# Designing a nanobody against a winged helix-turn-helix domain

How does a binder grip a surface made largely of short helical side chains and backbone? This site on a winged helix-turn-helix domain-containing protein from Streptomyces umbrinus mixes leucines and alanines with scattered polar groups. A partner must cover the nonpolar patches while replacing the hydrogen bonds that polar atoms lose when water leaves.

Target sequence: MGQGRAAVLQALEDGGTTSEAARRAGVTSATVSEHVRILREAGLTASVRDRNTMLHVPTPLGLSLLTANRSGEVRRRGTESEEAVVC

Starting nanobody: QVQLVESGGSLVQPGGSLRLSCAASGRTSGILAMGWFRQAPGKEREFVAAIDLSGGVTNYADSAKGRFTLSRDNTKNTVYLQMNSLKPDDTAVYYCAALELPLASSISLLYDYWGQGTQVTVSS

Structure prediction before any mutation:
């Protein structure tokens, strides 16, 4: 699913503003604001003020879940295993 | 399909301690994280703590930091919430929740499975 909360969390992997996350995830800023609230309430993101800007960053738990979600997709390429190259 | 069963809720005095447990059963192989939420009467449900089951990374709400410890038993698909220095403000129904891959796009809730809740009451 390229939309929704997973896409917004992925767009924030290195941190960002609402508008930056919207651009990265291909959704509106209003959609990002809604999903960030839900992600923050679930303990997956935190929001911090940096001067006149609100930055959203993943929590350590949020980063761990992004890694696990990404690894699930990589497993589909298991035919790239070391079986063919190991002596 | 996953079932979550909480236990350990009780009446305790301020300053006391409780240990909550949550056991997951059913098709648990896809569970990525488990955690605890709570809901006091007349308030919205709020996040307390969660742990990643693969790497053991935890996150705590500000209200829980320094007083609550979340841990797990990988062999039993069980997480524990050790609650110390309990205050009357900690009185709530505590819910266990679990998150499964792929990450859900559900509008209302991020966590896919929820328990029935266990009552914790902190009162003189």
């Amino acid at each position: 699913m390229g939309q929704g909360r997973a896409a917004v969390l992925q767009a924030l992997e290195d941190g960002g503003t609402t508008s930056e996350a919207a651009r990265r995830a291909g959704v509106t800023s209003a959609t990002v604001s809604e999903h960030v609230r839900i992600l923050r309430e679930a303990g997956l993101t935190a929001s911090v003020r940096d001067r006149n800007t609100m930055l959203h960053v993943p929590t350590p738990l949020g980063l761990s879940l992004l890694t696990a979600n990404r690894s699930g997709e990589v497993r589909r390429r298991g035919t790239e295993s070391e079986e063919a190259v190991v002596c | 399909q996953v079932q979550l069963v909480e236990s350990g809720g009780s009446l305790v005095q301020p300053g006391g301690s409780l240990r909550l447990s949550c056991a997951a059963s059913g098709r648990t192989s896809g569970i990525l994280a488990m955690g605890w939420f709570r809901q006091a009467p007349g308030k919205e449900r709020e996040f307390v703590a969660a742990i990643d089951l693969s790497g053991g990374v935890t996150n705590y709400a500000d209200s829980a930091k320094g007083r609550f410890t979340l841990s797990r038993d990988n062999t039993k698909n069980t997480v524990y919430l050790q609650m110390n220095s309990l205050k009357p403000d900690d009185t709530a129904v505590y819910y266990c929740a679990a998150l499964e891959l792929p990450l859900a796009s559900s509008i209302s809730l991020l966590y896919d499975y929820w328990g029935q809740g266990t009552q914790v009451t902190v009162s003189s």

Numbering runs sequentially along each chain, without an antibody scheme. All structures and binding effects here come from computation, not measurement. Each mutant is made from the running best and compared with it. Mutations are always in the binder, whose three variable loops are CDR1, CDR2 and CDR3.

The starting model places CDR1 beside target Leu65 and Ala68, and CDR2 along target residues 59 to 64. CDR3 reaches target Arg5, Ala42, Leu44 and Asn69.

Mutant 1. Bearing leucine 110 to methionine in CDR3, the binder is predicted to bind with about unchanged strength. The leucine packs against target Ala42 and Leu44. Methionine is also hydrophobic and may serve similarly, but the mutant's placement is uncertain. Leucine stays.

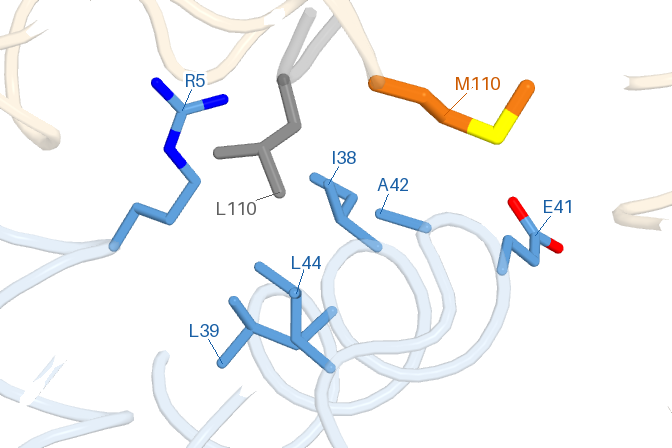
Leucine 110 to methionine near target Ala42 and Leu44, with the old side chain gray, the new one orange and target residues blue. Each close-up shows one of several predicted models, with close polar atoms joined by dashes; some don't hold up in repeat predictions, and the text doesn't count them.

Mutant 2. The model says alanine 50 to leucine, in CDR2, weakens the interface. The alanine only grazes target Leu61, and the mutant has no reliable binding arrangement. There may be too little room for a larger side chain, so alanine stays.

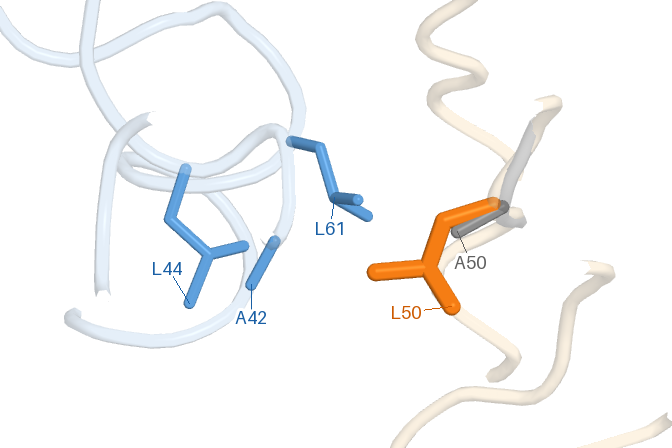
Alanine 50 to leucine, overlaid on the earlier design's pose, with target Ala42, Leu44 and Leu61.

Mutant 3. The predicted effect of leucine 32 to glutamine, in CDR1, is positive. Both side chains rest against target Leu65 and Ala68, and binder Leu101 now also packs against that alanine. Glutamine may preserve the packing while offering water a neutral polar tip. This becomes the running best.

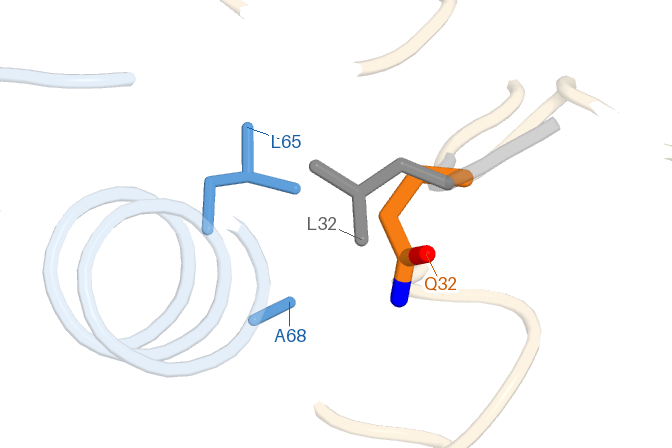
Leucine 32 to glutamine beside target Leu65 and Ala68.

Mutant 4. In this binder, aspartate 52 to leucine in CDR2 sharply reduces predicted binding. The aspartate packs against target Ser64 and hydrogen-bonds to it. Leucine is similar in size but its side chain cannot make that bond, which may be why the mutant finds no dependable pose. Aspartate stays.

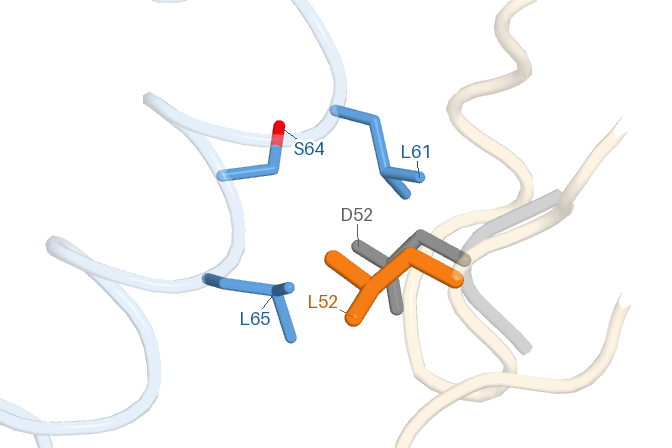
Aspartate 52 to leucine with target Leu61, Ser64 and Leu65.

Mutant 5. Checked in silico, isoleucine 107 to serine in CDR3 looks like an upgrade. In the running best the isoleucine merely brushes target Arg5, whereas the serine hydrogen-bonds to it through the binder's backbone. Isoleucine makes that bond too in the starting design, so the contacts do not clearly explain the gain. Serine is carried forward.

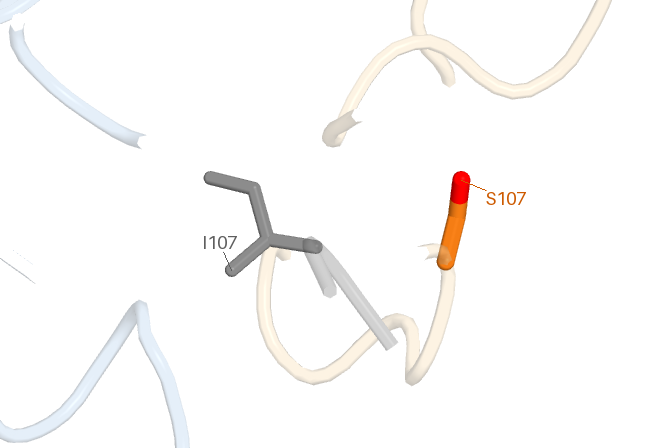
Isoleucine 107 to serine, with the old binder overlaid on the new pose and no target residue near enough to draw.

Mutant 6. With alanine 50 to aspartate, predicted affinity falls steeply. The light touch on target Leu61 gives way to an unresolved pose. A carboxylate is costly to strip of water beside a leucine, and since both replacements here are larger than alanine, crowding may also matter. Alanine stays.

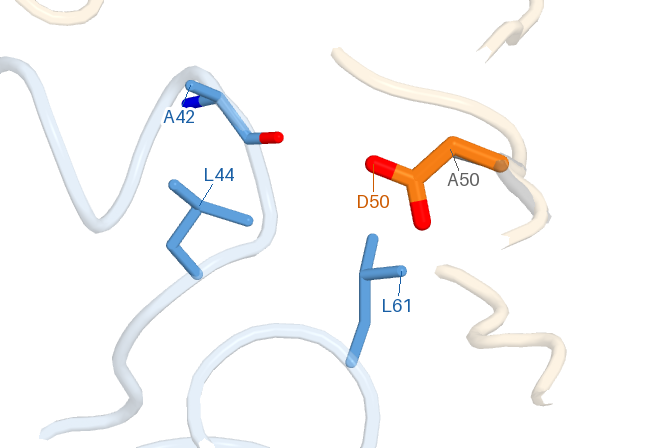
Alanine 50 to aspartate, overlaid on the earlier design's pose, with target Ala42, Leu44 and Leu61.

Mutant 7. Bearing aspartate 52 to leucine, now alongside Ser107, the binder is predicted to bind far less strongly. The side-chain hydrogen bond to target Ser64 is again forfeited, and no trustworthy pose emerges. The change in CDR3 apparently cannot compensate, and aspartate is retained.

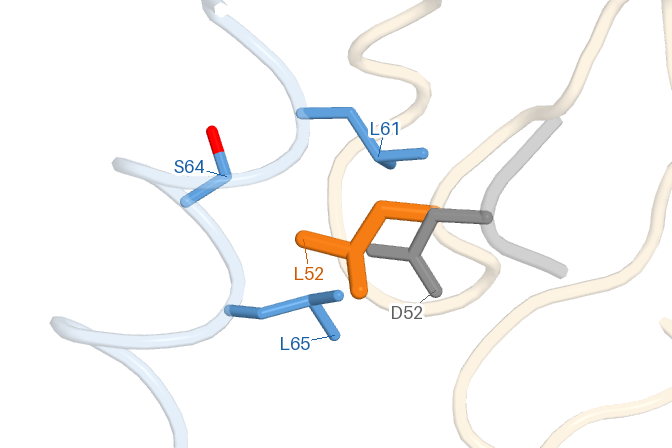
Aspartate 52 to leucine beside target Leu61, Ser64 and Leu65.

Mutant 8. The model says valine 57 to lysine, in CDR2, weakens the interface. Both residues pack against target Pro60 and Ser64, so the contacts alone do not account for the loss. A compact hydrophobic group plausibly suits the proline ring better than a flexible, charged one. Valine stays.

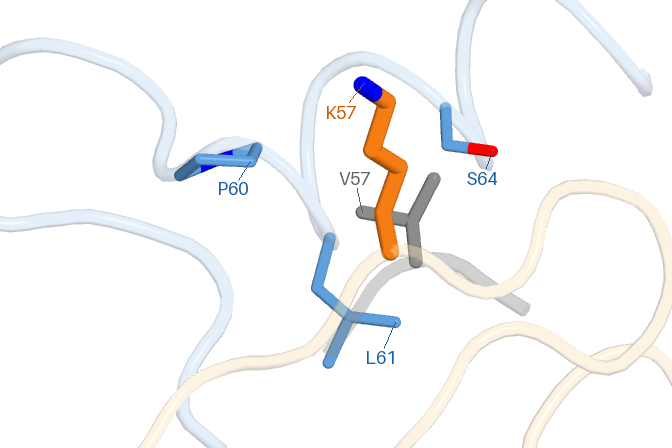
Valine 57 to lysine with target Pro60, Leu61 and Ser64.

Mutant 9. The computed effect of glycine 55 to serine, in CDR2, is strongly positive. Glycine has no stable contact with the target, whereas serine hydrogen-bonds to target Ser64, already the partner of binder Asp52. A small hydroxyl side chain seems to fit this polar spot, and it may also steady the loop. This becomes the running best.

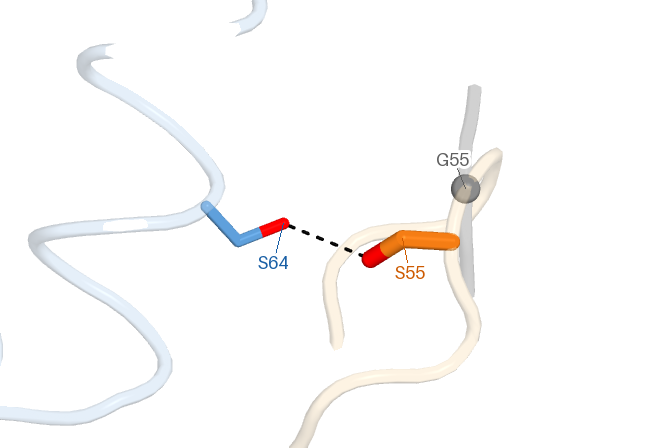
Glycine 55 to serine beside target Ser64.

Mutant 10. In this binder, alanine 104 to lysine in CDR3 hardly alters predicted binding. Alanine skims target Gly2, Gln3 and Ala6, while lysine skims only Gly2. Binder Leu103 also loses its packing and backbone hydrogen bond with target Asn69, so the contacts do not explain the even result. The mutation is set aside.

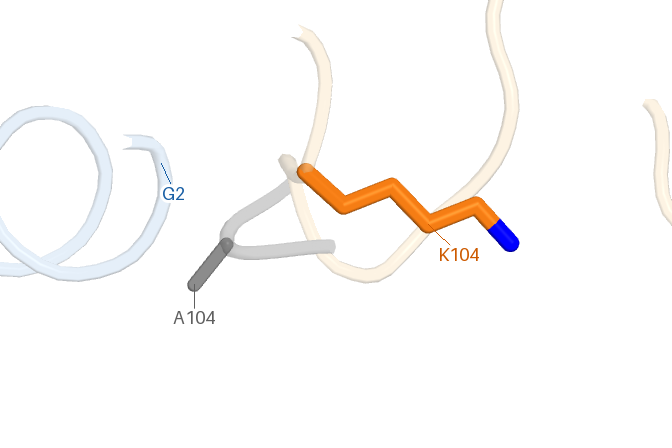
Alanine 104 to lysine near target Gly2, with the old binder overlaid on the new pose.

Mutant 11. Checked in silico, serine 29 to phenylalanine in CDR1 looks like a wash. Neither residue has a lasting contact with the target, so the aromatic ring presumably finds nothing to cover. Serine stays.

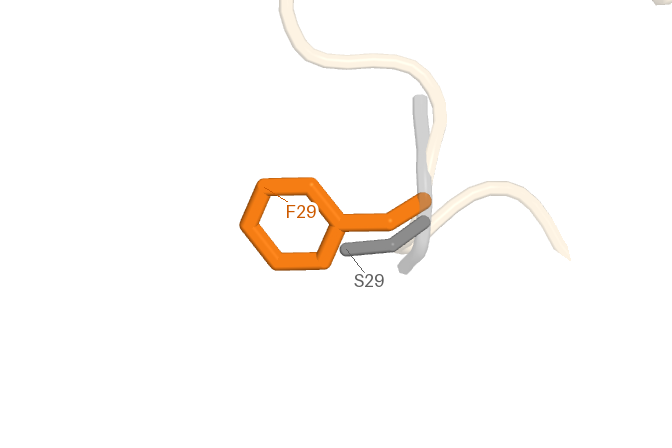
Serine 29 to phenylalanine, with no target residue close enough to draw.

Mutant 12. With serine 107 to leucine, predicted affinity is roughly maintained. In the running best the serine now only grazes target Arg5, and leucine restores the backbone hydrogen bond. That bond has appeared with three different side chains, so it does not depend on a hydroxyl group or reliably signal a gain. Serine stays.

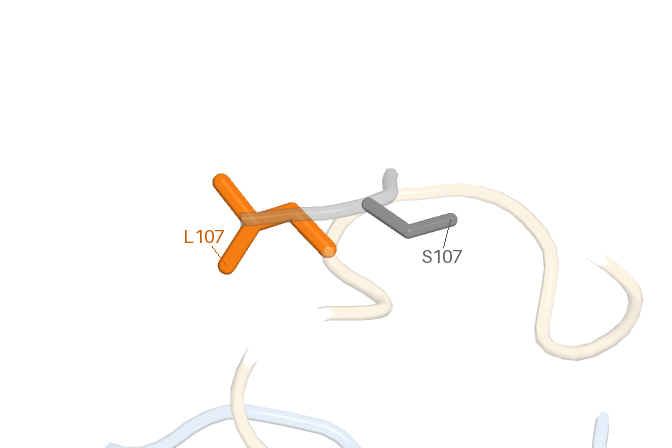
Serine 107 to leucine, with the old binder overlaid on the new pose and no target residue in drawing range.

Mutant 13. Bearing leucine 101 to aspartate, serine 108 to aspartate and tyrosine 111 to valine, all in CDR3, the binder is predicted to bind far less strongly. In the running best, Leu101 packs against target Ala68 and Asn69, and Ser108 brushes target Arg5. Binder Tyr111 covers target Ala42 and hydrogen-bonds to its backbone. The mutant has no credible pose. Added charge and lost packing could both contribute, but this mutant cannot separate them. All three mutations are discarded.

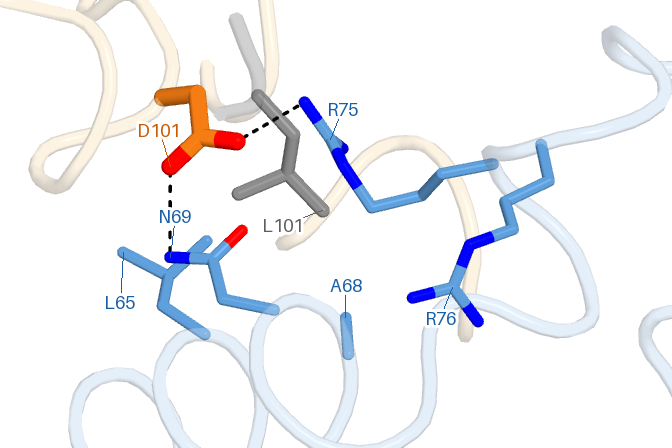
Leucine 101 to aspartate with target Leu65, Ala68, Asn69, Arg75 and Arg76.

Mutant 14. The model says glutamine 32 to lysine greatly weakens the interface. Glutamine packs against target Leu65 and Ala68, but lysine makes only glancing contact with Leu65, and binder Leu103 stops packing against target Asn69. This nonpolar patch seems to accept leucine or a neutral amide much more readily than a positive charge. Glutamine stays.

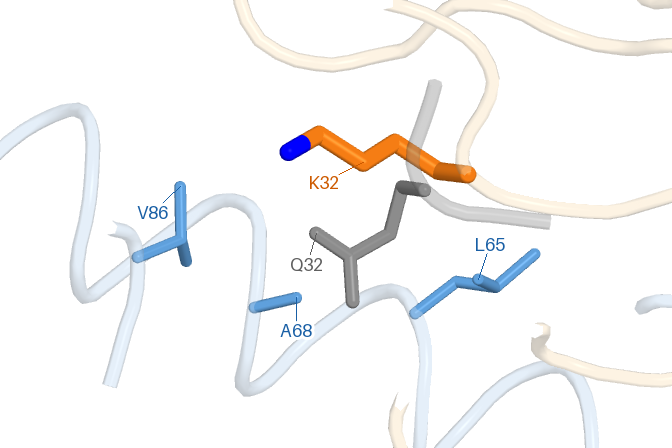
Glutamine 32 to lysine with target Leu65, Ala68 and Val86.

Mutant 15. The predicted effect of alanine 50 to leucine on the present running best is strongly negative. Alanine still lies lightly against target Leu61, and the leucine mutant again cannot be placed with confidence. A faint contact need not mean spare room. Alanine stays.

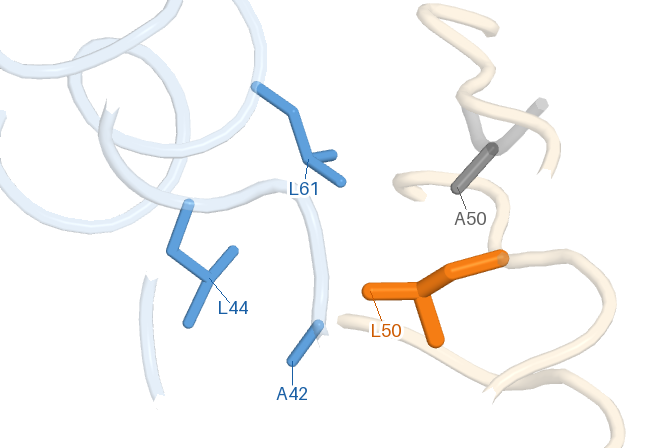
Alanine 50 to leucine among target Ala42, Leu44 and Leu61.

Mutant 16. In this binder, leucine 103 to isoleucine, alanine 104 to lysine and leucine 109 to lysine together boost predicted binding. Binder Ile103 keeps leucine's packing and backbone hydrogen bond with target Asn69 and adds packing against target Arg5 and Ala6. Binder Lys104 bonds through its backbone to target Arg5, where alanine only skimmed nearby residues. Position 109 trades a faint touch on target Arg5 for faint ones on target Ile38 and Ala42.

The unchanged binder Ser105 now packs against target Gln3 and hydrogen-bonds to the backbone of target Gly4 and Arg5. CDR3 seems to settle against the start of this helix, where backbone groups commonly lack partners. Lys104 alone was neutral and the other two mutations are not isolated, so the credit belongs to the set. All three are carried forward.

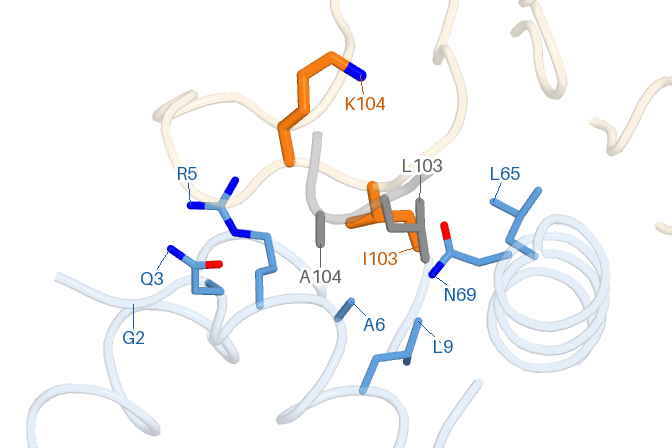
Leucine 103 to isoleucine and alanine 104 to lysine with target Gln3, Arg5, Ala6 and Asn69.

Mutant 17. Checked in silico, serine 108 to glutamine looks about even. Serine brushes target Ile38, and the longer glutamine also reaches target Glu34 and Arg37, but only faintly. Binder Ser105 loses its packing against target Gln3. Extra reach seems to buy little here, and serine stays.

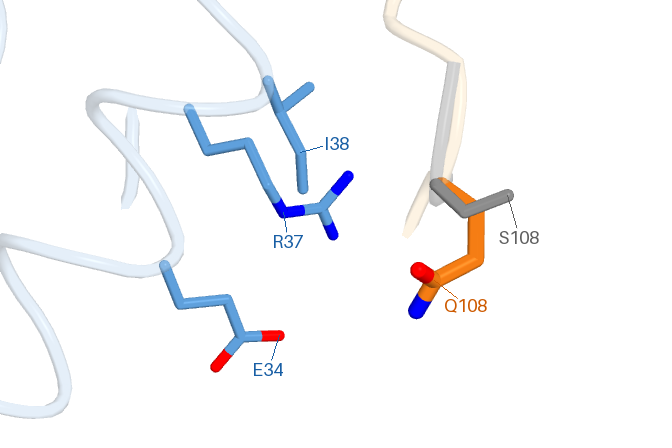
Serine 108 to glutamine near target Glu34, Arg37 and Ile38.

Mutant 18. With aspartate 52 to leucine, isoleucine 103 to leucine and serine 108 to aspartate, predicted affinity drops sharply. In the running best, Asp52 bonds to target Ser64 and packs against it and Leu65. Binder Ile103 spans target Arg5, Ala6 and Asn69, while binder Ser108 grazes target Ile38. The mutant's pose is uncertain. Leucine at 52 has twice caused a large loss alone and could explain this one, leaving the other two mutations unjudged. None is kept.

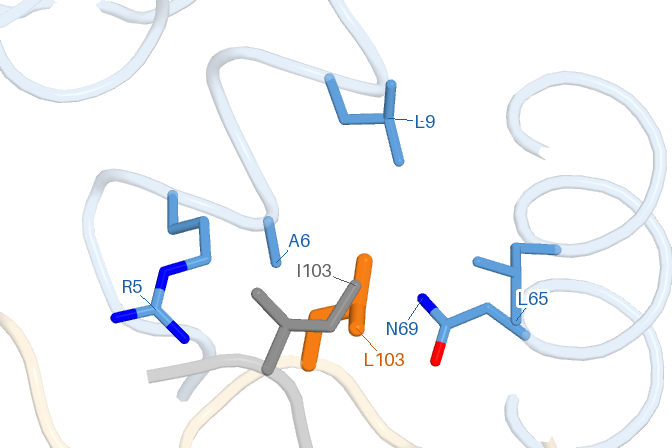
Isoleucine 103 to leucine with target Arg5, Ala6 and Asn69.

Mutant 19. Bearing tyrosine 111 to valine alone, the binder is predicted to bind much less strongly, with no well-defined pose. Tyrosine both packs against target Ala42 and hydrogen-bonds to its backbone. Valine lacks the ring and the hydroxyl, so it probably does neither job well. This mutation might by itself account for the loss in mutant 13. Tyrosine stays.

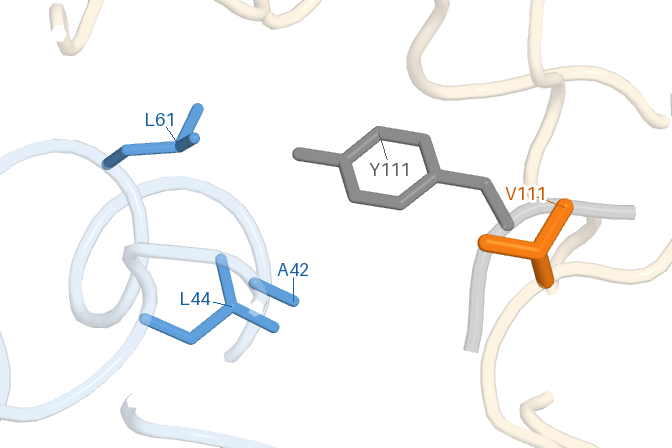
Tyrosine 111 to valine with target Ala42, Leu44 and Leu61.

The best design overall is mutant 16, which carries Gln32, Ser55, Ile103, Lys104, Ser107 and Lys109. It is predicted to bind far better than the starting nanobody, and its interface is modelled with confidence.

Final nanobody: QVQLVESGGSLVQPGGSLRLSCAASGRTSGIQAMGWFRQAPGKEREFVAAIDLSSGVTNYADSAKGRFTLSRDNTKNTVYLQMNSLKPDDTAVYYCAALELPIKSSSSKLYDYWGQGTQVTVSS

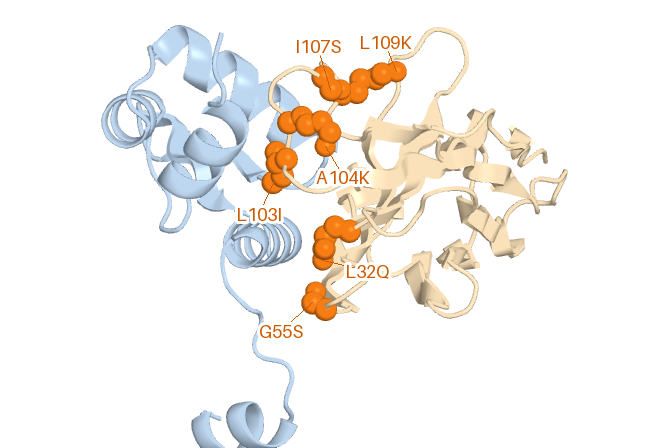
The final complex, with the target pale blue, the binder pale orange and side chains that differ from the start as orange spheres.

What does this target want from a binder? The predictions favor short polar partners for target Ser64, supplied by binder Asp52 and Ser55, with compact Val57 against target Pro60. They favor a small residue at binder position 50, and neutral Gln32 over target Leu65 and Ala68. At target Ala42 they favor binder Tyr111, which offers both a ring and a hydrogen bond.

The modelled interface also uses hydrophobic binder Phe37, Phe47 and Leu110 around target Ala42, binder Leu101 against target Ala68 and Asn69, and binder Asn59 bonded to the backbone of target Gly43, although their individual contributions are not established. The favored CDR3 bridges target Arg5 and Asn69 with Ile103 and hydrogen-bonds to target residues 4 and 5, largely through backbone atoms.

The predictions argue against leucine or aspartate at binder position 50, leucine at 52, lysine at 32 or 57, and valine at 111. They show little reward for enlarging the serines at binder positions 29, 107 and 108.